An arginine on a helix of the target, large ribosomal subunit protein uL29, rests against tyrosines of an antibody Fv while pairing its charge with an aspartate. More arginines lie around it, and glutamates follow farther along the helix. All structures and binding effects here are computed, and none has been tested by experiment.

Target sequence: MELRAKALREMSDEELNEKLSSLKESLLRERSSVAMGGAPSSPGKMRSIRRQIARVLTVMEEKKR

Starting Fv: VH: EVQLQQSGTVLARPGTSVKMSCKASGYTFSLDYVHWVKQRPGQGLEWIGSIDFIDGKINYKQKFKGKAKLTAVTSASTAYMEVNSLTNEDSAVYYCTRGVIGGLIDYWGQGTLVTVSA VL: DIQMTQTTSSLSASLGDRVTIGCRASQDIDDDLNWYQQKPDGAVRLLIYYVDDLKSGVPSRFSGSGSGTHFSLTISNLEQEDIGTYFCHQNYSDILTFGSGTKLEIK

Co-folded model of the target and the binder:
């Protein structure tokens, strides 16, 4: 489930960092599966993961004063 | 605060080259991309390409391959774009922008005006 | 390349009006649609990302909607500071493209 910016703004810095780490791990798993000739990756899943990472990074930048 | 400071106005002659700069502050380049965008007078925005500051990978719109050259000096937090073989078609404002993964552009520089005239 | 079409090139409205700016993609771009505002002095900022996420510092009278190929930006209660040109943008492809822009004037 993709969290939107409003929900992400409710998270603590620690929660945002944990979310970011989890998403990066998910992206690595998707990229590794394709690179190793595994089952075809779902392009929509990778796109969703990238979009979620972008939201997290954008919200984290907003919180820096 | 994220800031992208671009170099000043350039008056150039046809056939020459221009190299413009974009200095970033208020964030690190470690997970960031710099995108360059062209806007001719009275026209819309046209993406030129991007450079990844971690691995230096560059992606160009096809029409700008060989026309524009993107580089970066990470230790100086500065990106550069060189446009060669200038013609009147290259007269434009050129924006540098910050992007995150996935091609989302979230911050813009103030633009560099390049005027090409004989 | 994915073409982004904004059929309305300019639009004139009164203070307090509700305006809607449309954008159409030449193919399904999922939710990878963003909106940018260019002020008359040339300054550009991100307004809305991924269809309807409002950038911090953007007034809540701005909203976005759509999916797939048809998207819109709505400005309610139009204010003088909203003068400028509005561009849609897709980041579905590795080759980014912008719409041609819709210039908003206050009469």

Numbering is sequential along each chain, with no antibody scheme applied. At the start, light-chain D30, D32, D52 and D53 form salt bridges among target R4, R47, R51 and R55, the arginine that lies against light-chain Y49 and Y50. Heavy-chain V100 and I101 cover the area around target A54, and heavy-chain R98 pairs with target E61. Each variant is built from and compared with the incumbent, the best design so far.

The first variant combines heavy-chain L31S with light-chain D31E and is predicted to strengthen binding. Heavy-chain position 31 has no lasting contact as either leucine or serine. Light-chain D31 only grazes target R51, whereas the longer glutamate forms a salt bridge with target R4, despite approaching the like charge of target E2. That bridge is a plausible cause, although neither replacement is tested alone. Both are carried forward.

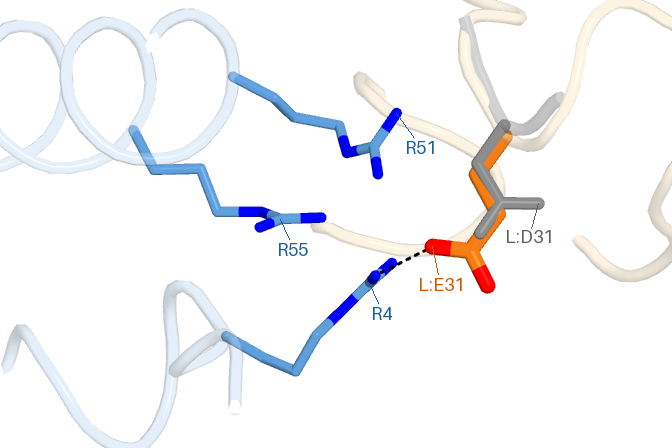
Light-chain D31E with target R4, R51 and R55, showing the old side chain in gray, the new one in orange and target residues in blue. Here and below, any dashes link polar atoms that lie close in one sampled model; the description keeps to bonds found in a majority of the models.

Light-chain Y50W with K55E gives a large predicted loss. The tryptophan keeps the backbone hydrogen bond to target R4 and still lies against R51 and R55, but loses target A54. Light-chain E55 gives up packing on target T58 and gains a salt bridge to R65 while sitting near the negative E62. Light-chain Y49 picks up target A5, and light-chain S56 loses its backbone hydrogen bond to target E62. Either replacement could be responsible, and neither is kept.

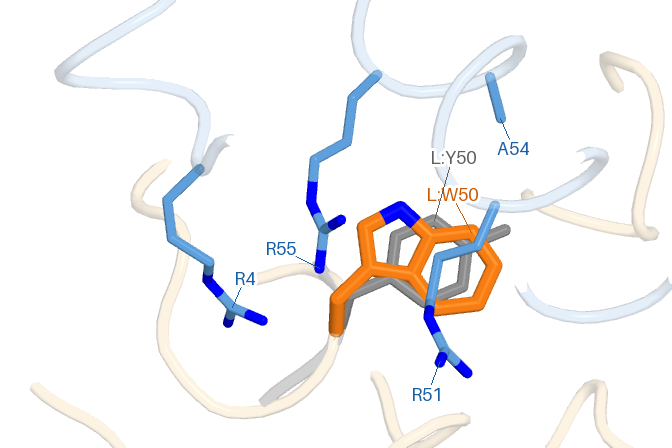
Light-chain Y50W beside target R4, R51, A54 and R55.

Heavy-chain Y107D leaves predicted affinity about the same. The tyrosine, which touches target E61 in the starting model, here packs against and hydrogen-bonds to target R65. Aspartate makes a salt bridge to that arginine instead, while heavy-chain V2 loses contact with target E61. The exchanges may simply cancel, and the incumbent stays.

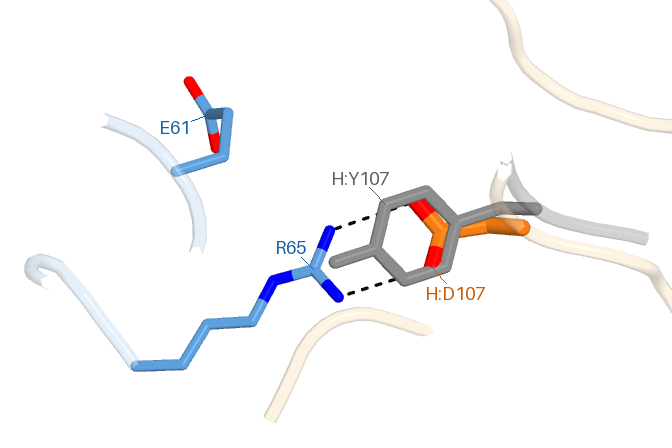
Heavy-chain Y107D with target E61 and R65.

Together, light-chain D53S and L54I are predicted to destabilize the complex greatly. The aspartate packs against target R4 and A5 and forms salt bridges with R4 and R55. Serine keeps the hydrogen bond to the backbone of target A5 and makes one to R55, but the packing and bridges disappear. Isoleucine preserves the leucine's backbone hydrogen bond to target R9, so losing the negative charge is the likelier cause. The pair is dropped.

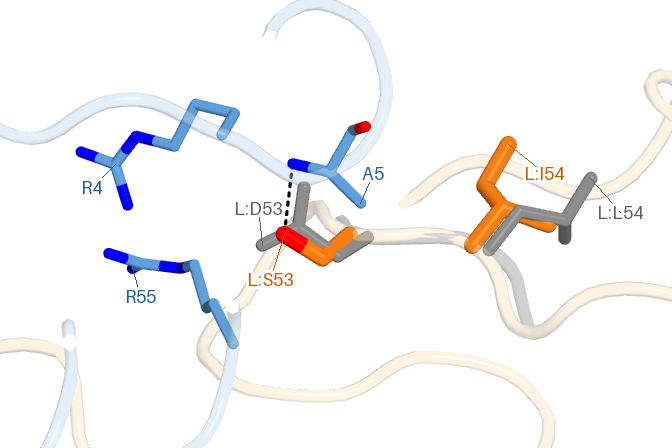
Light-chain D53S and L54I near target R4, A5 and R55.

Light-chain Y50G is expected to hurt badly. The tyrosine spreads across target R51, A54 and R55, and glycine has no side chain to cover that surface. The variant cannot be placed reliably on the target, so its new contacts are unknown, but removing the ring probably takes away an important support. Tyrosine stays.

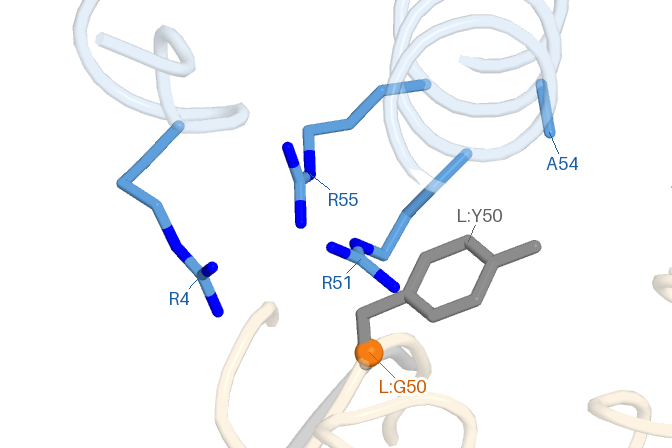
Light-chain Y50G with target R4, R51, A54 and R55.

With light-chain D52L, predicted affinity increases. A salt bridge to target R4 gives way to packing against the same residue. Arginine has a hydrocarbon stem as well as a charged tip, and light-chain E31 and D53 already pair with this one. Leucine may therefore add useful nonpolar contact while easing the crowding of negative charges. This variant becomes the incumbent.

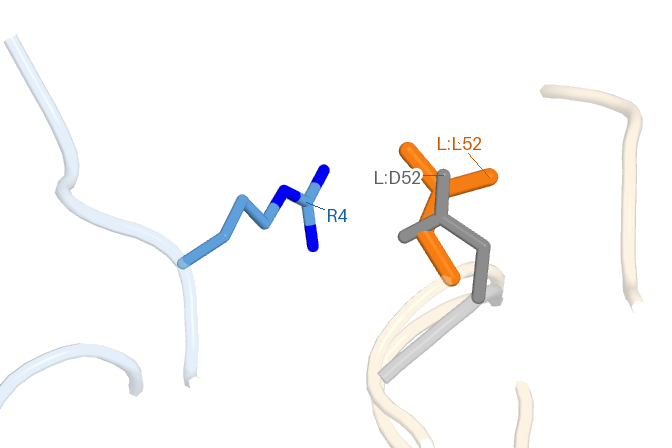
Light-chain D52L next to target R4.

Heavy-chain F53T combined with light-chain L52D is predicted to weaken binding. Heavy-chain position 53 has no persistent contact before or after. The light-chain reversion trades packing on target R4 for the earlier salt bridge. This agrees with the preference for leucine just seen, though an indirect effect of the heavy-chain replacement cannot be excluded. The incumbent is unchanged.

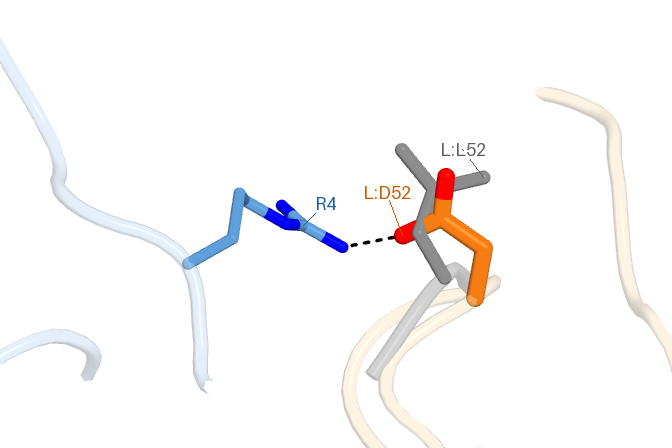
Light-chain L52D next to target R4.

Light-chain Y49N brings a steep predicted loss. This framework tyrosine lies against target R55 and T58, and the smaller, polar asparagine probably cannot cover the same area. No dependable arrangement of the complex emerges to confirm that reading. The tyrosine is retained, a reminder that residues outside the binding loops can matter too.

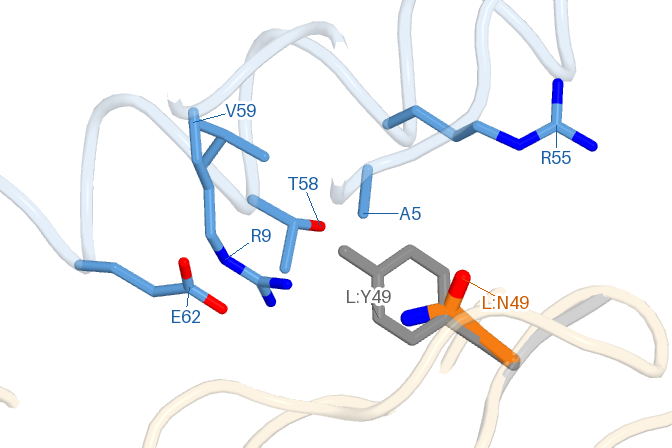
Light-chain Y49N laid onto the earlier design's pose, with target A5, R9, R55, T58, V59 and E62.

Light-chain L54T is predicted to be roughly neutral and is not adopted. Leucine and threonine both hydrogen-bond to target R9 through the backbone, a contact that needs no particular side chain. This tolerance supports the suspicion that light-chain D53S drives the loss in the earlier pair.

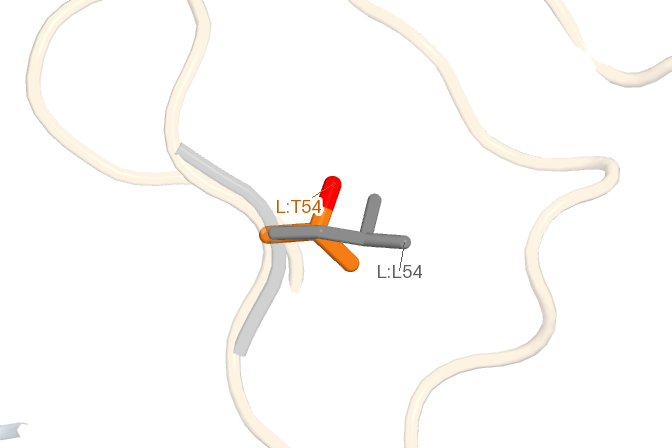
Light-chain L54T, with no target residue close enough to be drawn.

Predicted affinity decreases sharply when heavy-chain Y107R accompanies light-chain Y50S. The arginine finds no steady partner, and heavy-chain positions 107 and 2 both lose their packing on target E61. The serine retains the backbone hydrogen bond to target R4 and contact with R51, but no longer reaches A54 or R55. Both chains give up packing, so the loss cannot be assigned to one, and both replacements are discarded.

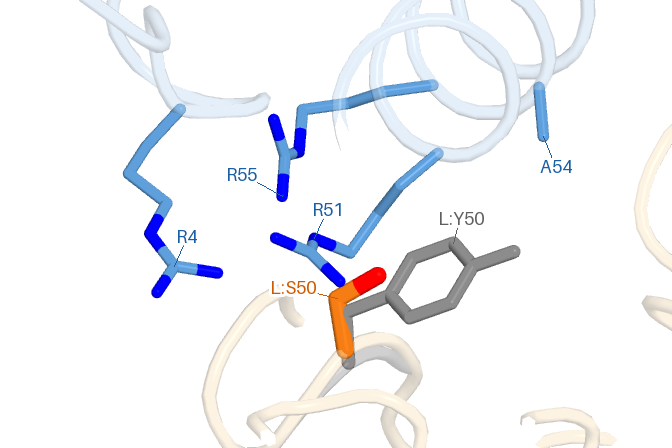
Light-chain Y50S among target R4, R51, A54 and R55.

Light-chain K55M makes little difference to predicted binding. Methionine rests against target T58 just as lysine does. Both side chains are long and flexible, which suggests that this contact depends more on shape than on positive charge. The incumbent keeps its lysine.

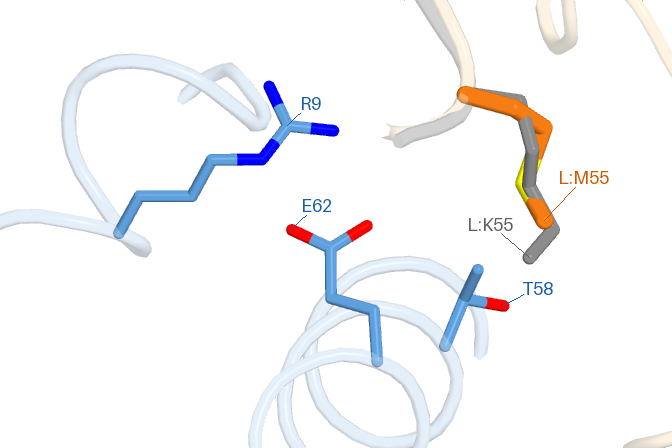
Light-chain K55M with target R9, T58 and E62.

Light-chain Y50R is predicted to weaken binding severely. It puts a positive side chain where the tyrosine ring lies against target R51, A54 and R55. Repulsion from those arginines and the loss of aromatic packing are reasonable explanations, but the modeled placement is too uncertain to show new contacts. The variant is set aside.

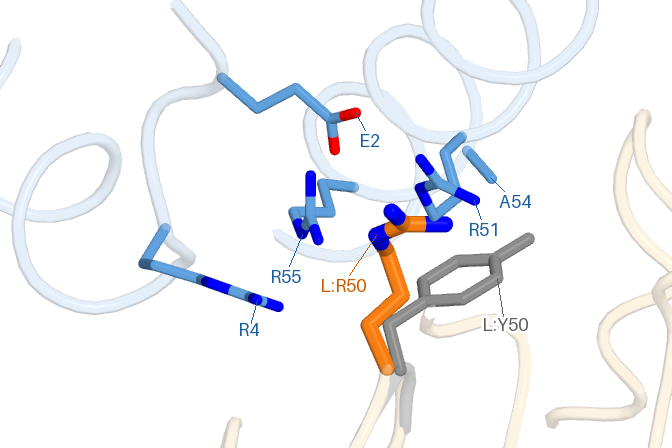
Light-chain Y50R laid onto the earlier design's pose, with target E2, R4, R51, A54 and R55.

Light-chain Y50W paired with K55W is expected to hurt. Tryptophan at position 50 again keeps target R4, R51 and R55 but misses A54, while the one at 55 maintains contact with target T58. Heavy-chain V2 and Y107 lose target E61, heavy-chain D106 comes near that like charge, and light-chain D32 stops packing against target R47. The bulkier rings may shift how the whole Fv sits. Neither is carried forward.

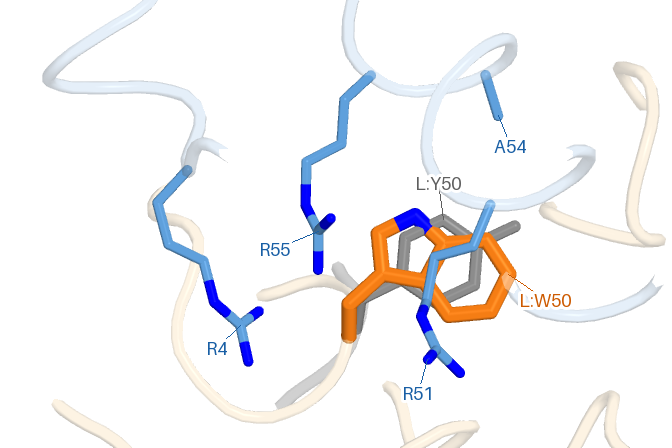
Light-chain Y50W shown with target R4, R51, A54 and R55.

Heavy-chain G26I is predicted to stabilize the complex. The glycine only brushes target E61, and the isoleucine has no steady contact, so the position's own contacts do not explain the gain. The new interactions appear at the start of the chain: heavy-chain E1 packs against target E62 and makes a backbone-to-backbone hydrogen bond with target K64, while heavy-chain V2 adds a backbone hydrogen bond to target E61. Isoleucine may act by repositioning this segment, and it joins the incumbent.

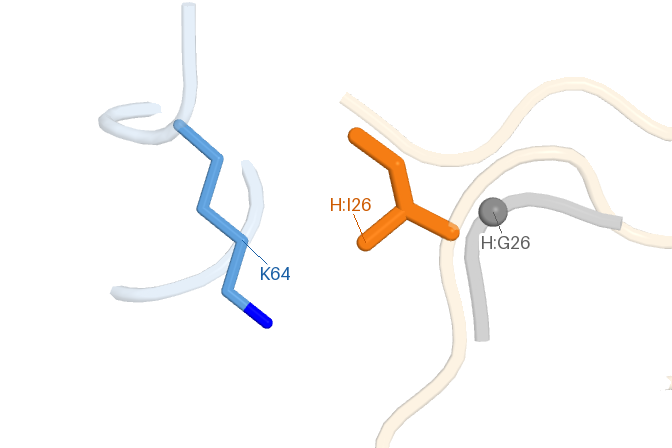
Heavy-chain G26I with target K64.

Light-chain L52F with K55R produces a predicted loss. Phenylalanine packs against target R4 as leucine does. In this incumbent the lysine lies against target T58 and E62 and forms a salt bridge with E62, whereas arginine only skims those residues and target R9. The newly gained contacts of heavy-chain E1 and V2 also vanish. Keeping the charge apparently does not keep the fit, although the phenylalanine may contribute too. The incumbent stands.

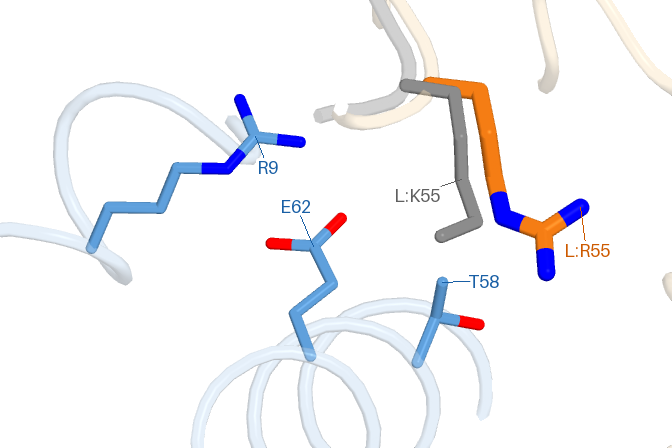
Light-chain K55R near target R9, T58 and E62.

Light-chain Y92K is predicted to destabilize the complex. The tyrosine lies against target R47 and hydrogen-bonds to it through the backbone, while lysine makes only glancing contact, perhaps because the positive charges repel. Farther away, heavy-chain E1 loses target E62 and K64, and heavy-chain R98 loses its packing on target E61. The replacement is not kept.

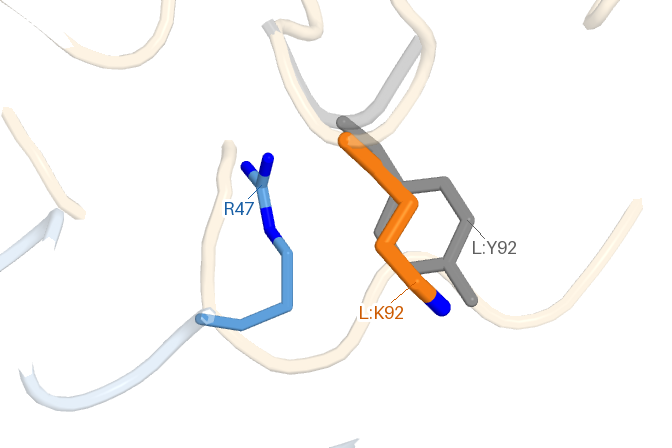
Light-chain Y92K beside target R47.

The best design overall carries heavy-chain G26I and L31S with light-chain D31E and D52L. It shows a large predicted gain over the start, and its interface is modeled with confidence.

Final Fv: VH: EVQLQQSGTVLARPGTSVKMSCKASIYTFSSDYVHWVKQRPGQGLEWIGSIDFIDGKINYKQKFKGKAKLTAVTSASTAYMEVNSLTNEDSAVYYCTRGVIGGLIDYWGQGTLVTVSA VL: DIQMTQTTSSLSASLGDRVTIGCRASQDIDEDLNWYQQKPDGAVRLLIYYVLDLKSGVPSRFSGSGSGTHFSLTISNLEQEDIGTYFCHQNYSDILTFGSGTKLEIK

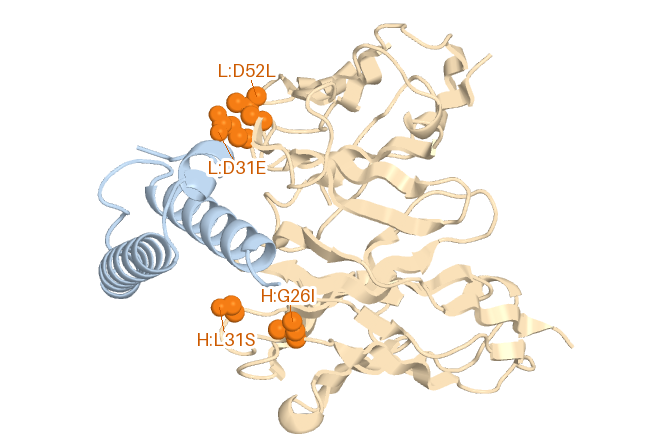
The whole final complex, with the target in pale blue, the binder in pale orange and side chains that differ from the start as orange spheres.

The predictions favor a binder that meets this target's arginines with both negative charge and packing. Tyrosine is preferred at light-chain 49 and 50, covering target R51, A54, R55 and T58, and at light-chain 92, against target R47. Acidic side chains at light-chain 30, 31, 32 and 53 supply the salt bridges, though positions 30 and 32 are never varied, and 31 and 53 only alongside another replacement. With light-chain E31 and D53 already pairing with target R4, leucine is favored over a further acid at light-chain 52.

Along the rest of the helix, the models place nonpolar heavy-chain V100 and I101 around target A54 and heavy-chain R98 against target E61, all left unvaried. Isoleucine is favored at heavy-chain 26, apparently because it helps the start of that chain reach target E61, E62 and K64. Light-chain 54 tolerates threonine, light-chain 55 methionine and heavy-chain 107 aspartate, without a predicted gain. The predictions argue against shrinking the tyrosines at light-chain 49 and 50 or putting positive charge at light-chain 50 or 92. On the weaker evidence of paired replacements, they also discourage tryptophan at light-chain 50, removing the acid at light-chain 53, and glutamate, tryptophan or arginine at light-chain 55.